# Side-chain substitutions in a minibinder against a TetR-type protein

A site that mixes charged, aromatic and small residues poses a difficult chemical problem, because a binder must cover its nonpolar surface without leaving buried polar groups unpartnered. The target here, an HTH tetR-type domain-containing protein, presented such a site across several helices and loops.

Target sequence: MLTPEAVLEAVEPLFYGRGVQQVGMDQVRAASGASLKRLYQLFPSKDALVEAYLLRRDERWRRSVAQYADARPEPLLAVFDWLHDWFSEPDFRGCAFVNSFGELGASCPPVAETARAHKLAFREYLVGIAPTPELADHALLLAEGAITMAAVTGSAEPARQAKRALLALLGDGGEHGADAG

Starting 92-residue minibinder: GLRQDARETRELIAAAQRALAEVRQRIRDYRALIRELGRSGSREARRERRQLIAYLNHQIEAEPQFIAAIRGLRAELRETERQIRREEGLDS

Predicted structure:
Amino acid sequence: MLTPEAVLEAVEPLFYGRGVQQVGMDQVRAASGASLKRLYQLFPSKDALVEAYLLRRDERWRRSVAQYADARPEPLLAVFDWLHDWFSEPDFRGCAFVNSFGELGASCPPVAETARAHKLAFREYLVGIAPTPELADHALLLAEGAITMAAVTGSAEPARQAKRALLALLGDGGEHGADAG
Amino acid sequence: GLRQDARETRELIAAAQRALAEVRQRIRDYRALIRELGRSGSREARRERRQLIAYLNHQIEAEPQFIAAIRGLRAELRETERQIRREEGLDS
């Protein structure tokens, strides 16, 4: 019996690679091998399928970066090494959440909320590994800027640039909050 | 078996019919609100109107998807019912 995971695995390169609006349920059926009945049992609408795709991607993306970074002596900096590797993948097409938000954020509240929740969850991860909440917020902006520039320019170099900027902030950040109060 | 498959397909058709009715109601509701907001010149009304137009367009795109799903599921149900009749000797 075809599972939700098997359908989502089959649809991921279509939704990510082409954009969620460019892929219809007929293409999902063809890619997954699902019967029409089974597909609608699992996902009662395309909107439901798109939401499931984003939620699955969110969990996997956040787990992947955390597994990589947490295994390193300097997790916050390691996030940017992970970004460089990700940007270097041949299928890299930028942030799925920003891309889907651009397509459907104004018209589909669940997509907008999923994108918002993803960015907030990533921020919470960075807060947990950064020396201060301010540096976490700076790292978030640097990471998001790097993702955007890498997608637009087709280069992984923005991850390196963002890491260098973060290193400069960490060098200065030692004096922040070290006041002789 | 075939009878369970038919029951499940009927349930999916009913669910898709309810979803289609909801989409059609949202289309009517958004059109009415868009018309009312169009009477105001305020910046806030124009922003809200643009948002509602985006919501409306999404529902308009969803409508044919549900129509196609219902049509496809009905065709599958008819085939399943034909197979049930064949196994029971009622259609051959």

All structures and outcomes were computed rather than measured, with each predicted complex assessed at its interface. Each variant was made from, and compared with, the best design so far, termed the template.

## H58Y

Binder His58, in helix 2, hydrogen-bonded to target Asp47 and lay against Ser107 and Cys108. Following H58Y, the target was predicted to be bound far less well. No reliable placement emerged, perhaps because the larger ring could not reproduce histidine's fit beside Asp47.

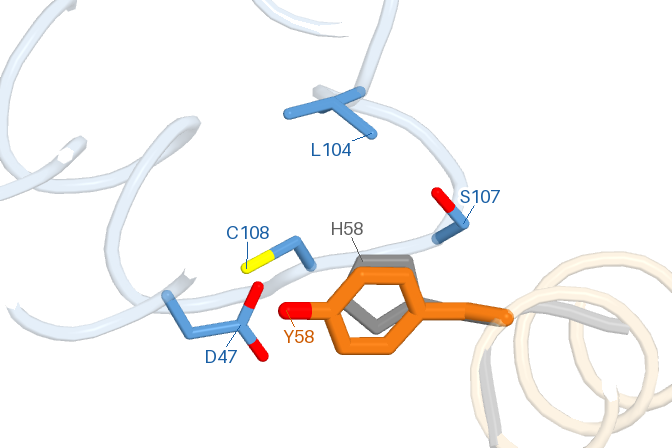
H58Y overlaid on the earlier design's pose near Asp47, Leu104, Ser107 and Cys108, with the old side chain gray, the new one orange and target residues blue. Dashes in these pictures mark polar contacts in a single prediction; the discussion ignores those that don't recur across predictions.

## A75R

Binder Ala75, in helix 2, had no persistent target contact. A75R pushed predicted binding upward and entered the template. The arginine made no lasting contact either, although binder Gln65 now met target Lys46, so any benefit was presumably indirect.

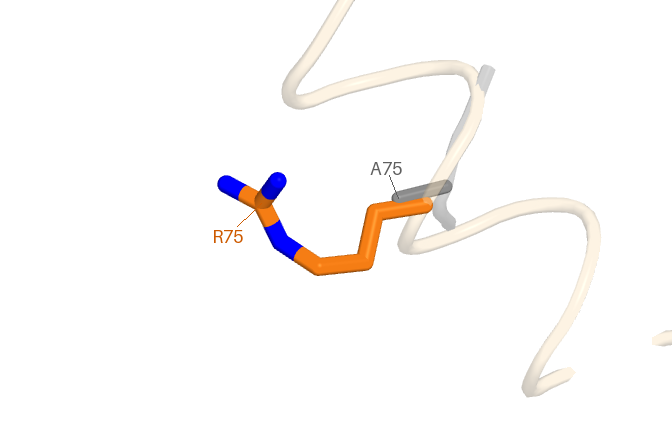
A75R, with no target residue near enough to show.

## Y55M and A69F

In binder helix 2, Tyr55 rested on target Ser107 and Pro109, and Ala69 on Tyr40. With Y55M and A69F introduced, the computed verdict was severe impairment. The complex could not be modelled with confidence. Either losing a ring at 55 or crowding Tyr40 could have been responsible.

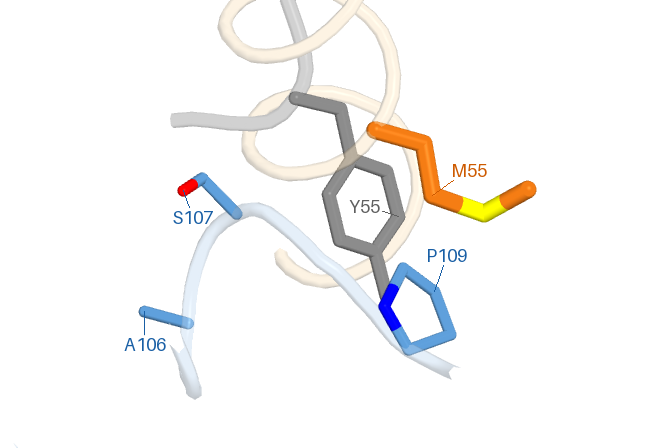
Y55M beside target Ala106, Ser107 and Pro109.

## D5E and E76Y

Binder Asp5, in helix 1, formed a salt bridge with target Lys37, while Glu76, in helix 2, touched Leu36. The predicted consequence of D5E with E76Y was a large loss. Glu5 kept the salt bridge and Tyr76 met Lys37, but binder Leu73 lost Leu36 and Gln65 lost Lys46. Preserving the charge pair was evidently insufficient, though neither substitution could be blamed individually.

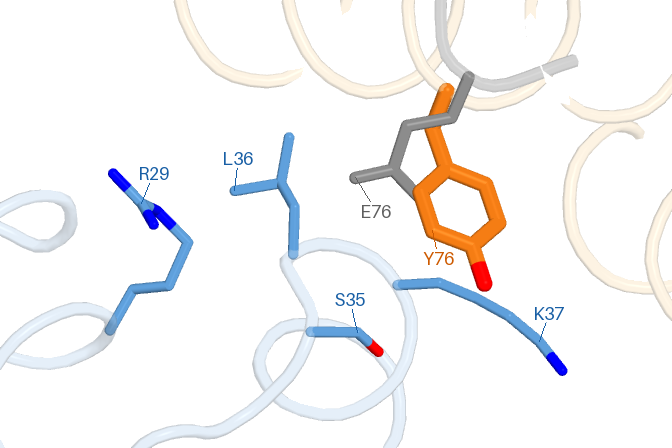
E76Y with target Arg29, Ser35, Leu36 and Lys37.

## A16L

Binder Ala16, in helix 1, lacked a steady partner on the target. A16L was favorable in the prediction and was carried forward. Leu16 reached target Tyr40, as did binder Leu12, while the contact between Gln65 and Lys46 lapsed. The longer aliphatic chain probably helped by covering the aromatic ring.

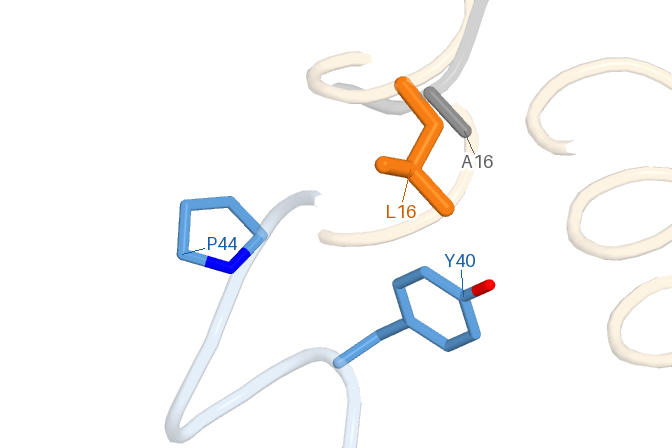
A16L near target Tyr40 and Pro44.

## E8V and F66Y

Binder Glu8, in helix 1, lay along target Lys37 and paired with its charge; Phe66, in helix 2, contacted Ser45. After E8V and F66Y, much poorer binding was expected. Val8 still touched Lys37 but could form no salt bridge, and Tyr66 only grazed Pro44 and Ser45. Either change might have caused the decline.

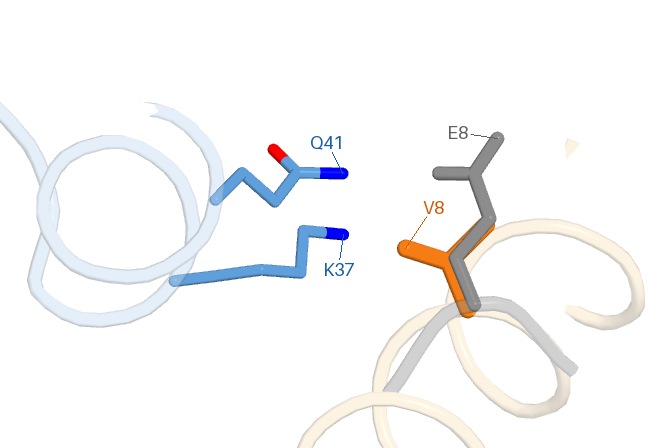
E8V beside target Lys37 and Gln41.

## R71A

Binder Arg71, in helix 2, did not consistently touch the target. R71A moved predicted binding in neither direction and was not adopted. Alanine also stayed clear, suggesting that this side chain contributed little to the interface.

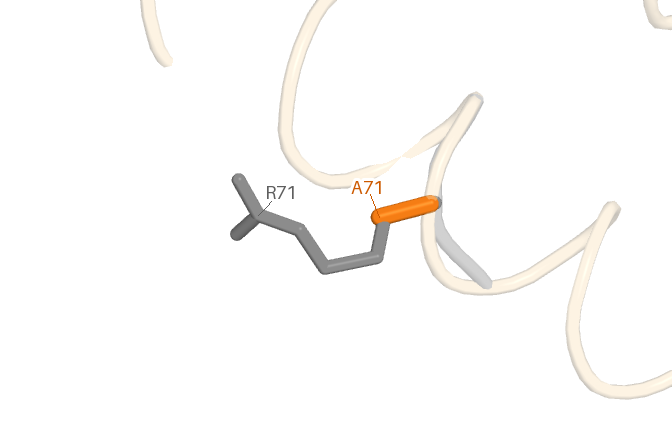
R71A, with no target residue within drawing range.

## D5I

D5I replaced the binder aspartate paired with target Lys37. The modelled result was a severe impairment. The binder's placement became uncertain, plausibly because a hydrocarbon could not compensate the lysine's charge.

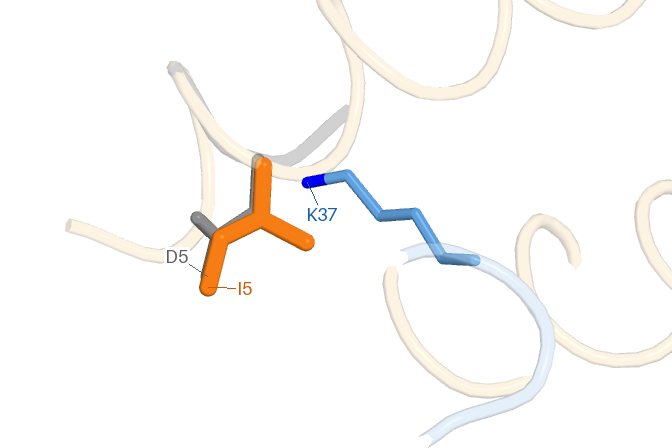
D5I beside target Lys37.

## E8L and A54K

E8L replaced the binder's other acidic partner of target Lys37, and A54K enlarged a helix 2 residue resting on Ser107. Together they brought a large predicted loss. Leu8 had no stable target contact, whereas Lys54 touched Ala106 and Ser107. As with valine, the missing salt bridge at position 8 was a plausible cause, but it was again not isolated.

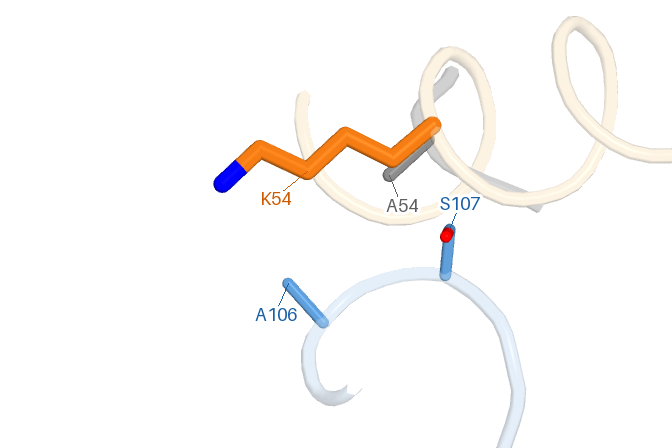
A54K near target Ala106 and Ser107.

## D5Q

D5Q placed a neutral amide where binder Asp5 had formed its salt bridge with target Lys37. It was computed to be strongly unfavorable. Gln5 made only a hydrogen bond involving the backbone with Lys37. Taken with D5I, this suggested that the position needed negative charge and that polarity alone would not serve.

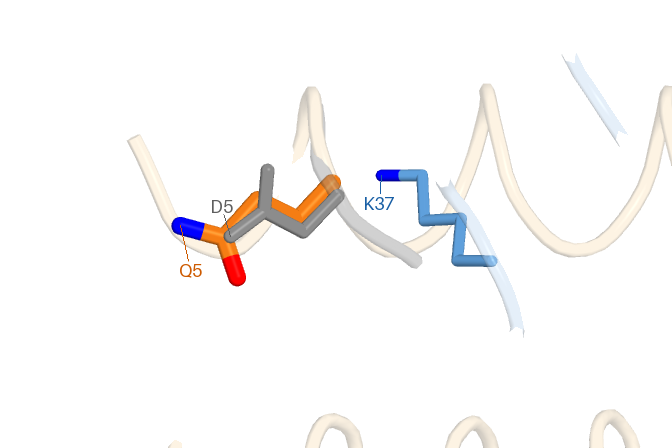
D5Q beside target Lys37.

## Y55F

Y55F removed the hydroxyl from the binder ring lying over target Ser107 and Pro109. The target was predicted to be bound about as well as before, and the template kept tyrosine. Phenylalanine preserved both contacts, implying that the ring did the work; aromatic faces commonly stack well against proline.

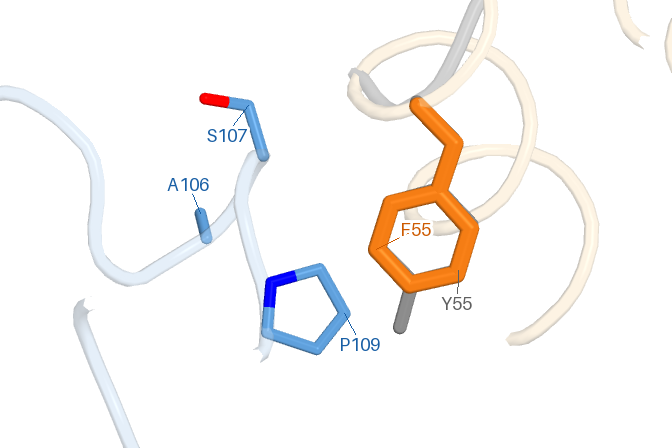
Y55F with target Ala106, Ser107 and Pro109.

## L16V

L16V shortened the binder leucine that touched target Tyr40. This pushed predicted binding downward. Valine, like the original alanine, failed to maintain the contact, so reach appeared to matter as well as hydrophobicity.

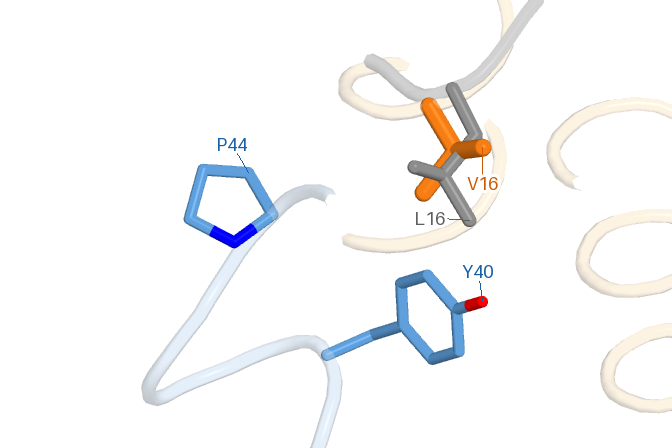
L16V near target Tyr40 and Pro44.

## L12F

Binder Leu12, in helix 1, nestled among target Lys37, Tyr40 and Gln41. For L12F, the computed verdict was a major impairment. No dependable arrangement of the complex was found, possibly because the rigid ring was too large for the space.

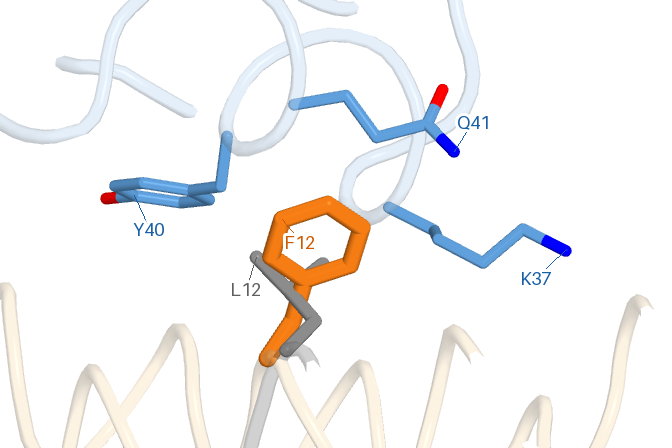
L12F among target Lys37, Tyr40 and Gln41.

## P64A and Q65E

In binder helix 2, Pro64 had no regular target contact, and Gln65 only brushed Tyr40 and Lys46. P64A with Q65E produced a predicted gain, and both joined the template. Ala64 remained out of contact, but Glu65 lay against target Tyr40, Ser45 and Lys46, hydrogen-bonding to Tyr40 and the backbone of Lys46. A carboxylate is a strong acceptor for such donors, while removing proline may have regularized the helix. Their contributions could not be separated.

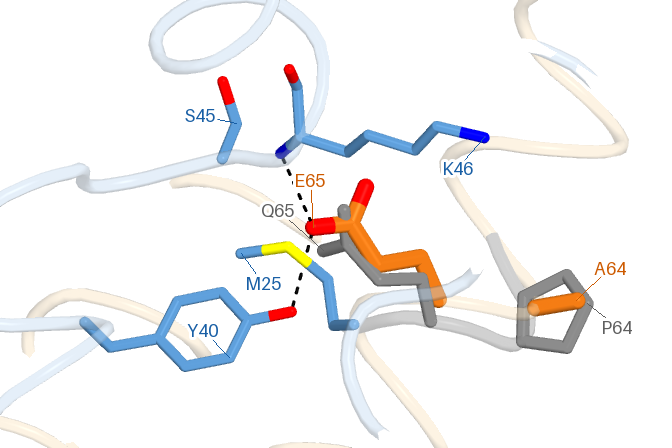
Q65E and P64A with target Met25, Tyr40, Ser45 and Lys46.

## H58N

H58N put a smaller polar residue in place of the binder histidine engaging target Asp47, Ser107 and Cys108. It was unfavorable in the model. Asn58 retained only Ser107 and lost the hydrogen bond to Asp47. Since tyrosine had also fared poorly, the site seemed to suit histidine's particular size and bonding geometry.

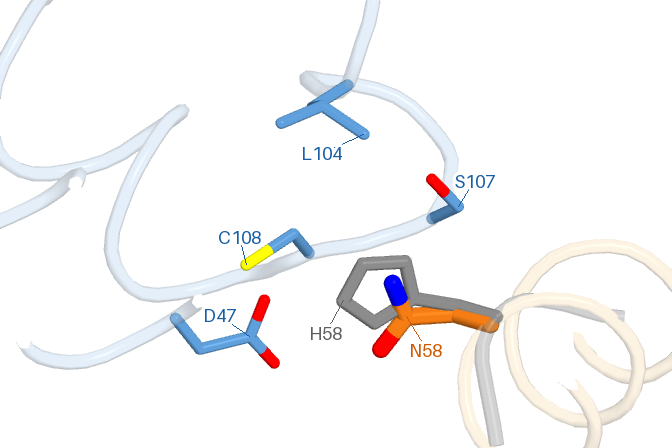
H58N near target Asp47, Leu104, Ser107 and Cys108.

## L73I

Binder Leu73, in helix 2, contacted target Leu36 and Lys37. Following L73I, predicted binding was essentially unchanged, and leucine was retained. Ile73 additionally reached Tyr40, and binder Glu76 touched Leu36 and hydrogen-bonded to the backbone of Leu36 and Lys37. Binder Glu8, however, no longer lay closely along Lys37. The added contacts thus brought no clear net benefit.

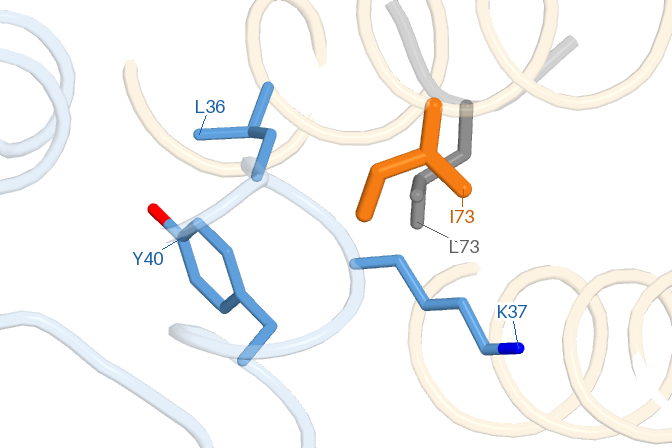
L73I beside target Leu36, Lys37 and Tyr40.

## G72V

Binder Gly72, in helix 2, made only glancing contact with target Leu36. G72V lowered predicted binding. Val72 settled against Leu36, but binder Glu65 lost its contact with Ser45 and its interactions with Tyr40, including the hydrogen bond. The added bulk may have displaced the helix, trading polar anchoring for a small hydrophobic contact.

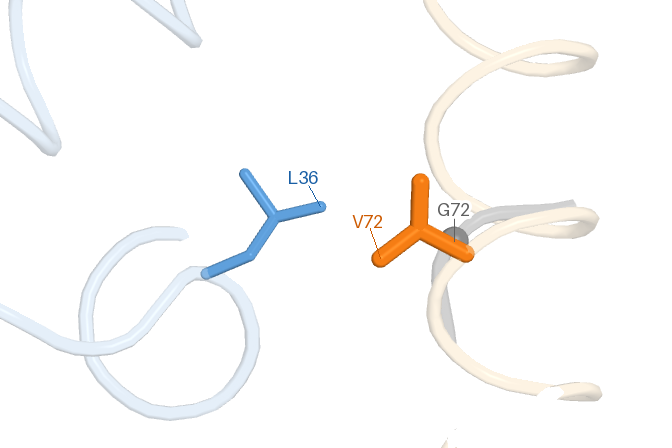
G72V beside target Leu36.

## The final design and the preferences of the site

The best design combined A16L, P64A, Q65E and A75R. It was predicted to bind far better than the starting design, and its interface was modelled with confidence.

Final sequence: GLRQDARETRELIAALQRALAEVRQRIRDYRALIRELGRSGSREARRERRQLIAYLNHQIEAEAEFIAAIRGLRRELRETERQIRREEGLDS

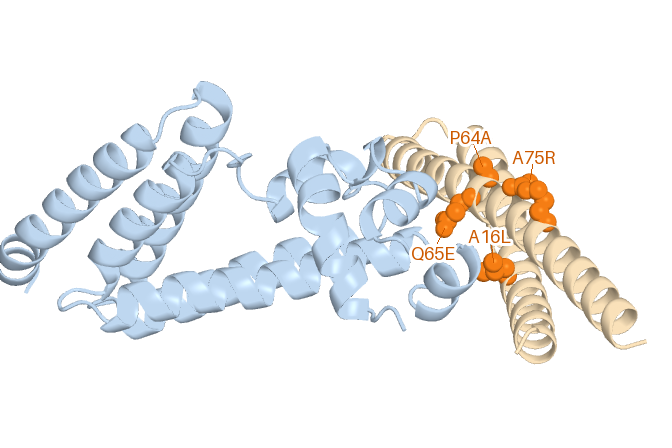
The final complex, with the target pale blue, the binder pale orange and the side chains that differ from the start as orange spheres.

On binder helix 1, the predictions favored acidic residues facing target Lys37, with firm support for Asp5 and less direct support for Glu8. They also favored leucines at 12 and 16 to cover target Tyr40.

On binder helix 2, they favored an aromatic ring at 55 over target Pro109, histidine at 58 for Asp47, and glutamate at 65 for Tyr40 and the Lys46 backbone, the last tested only alongside Ala64. Leucine or isoleucine served at 73 against target Leu36, and Arg75 helped without a direct contact. Binder Gln51, Ala54, Phe66 and Ala69 completed the interface, but none was varied alone.

The predictions argued against neutralizing position 5, shortening 16, enlarging 12, replacing His58 with tyrosine or asparagine, and adding bulk at 72. Extra contact was not sufficient in itself, particularly where it came at the expense of an existing salt bridge or hydrogen bond.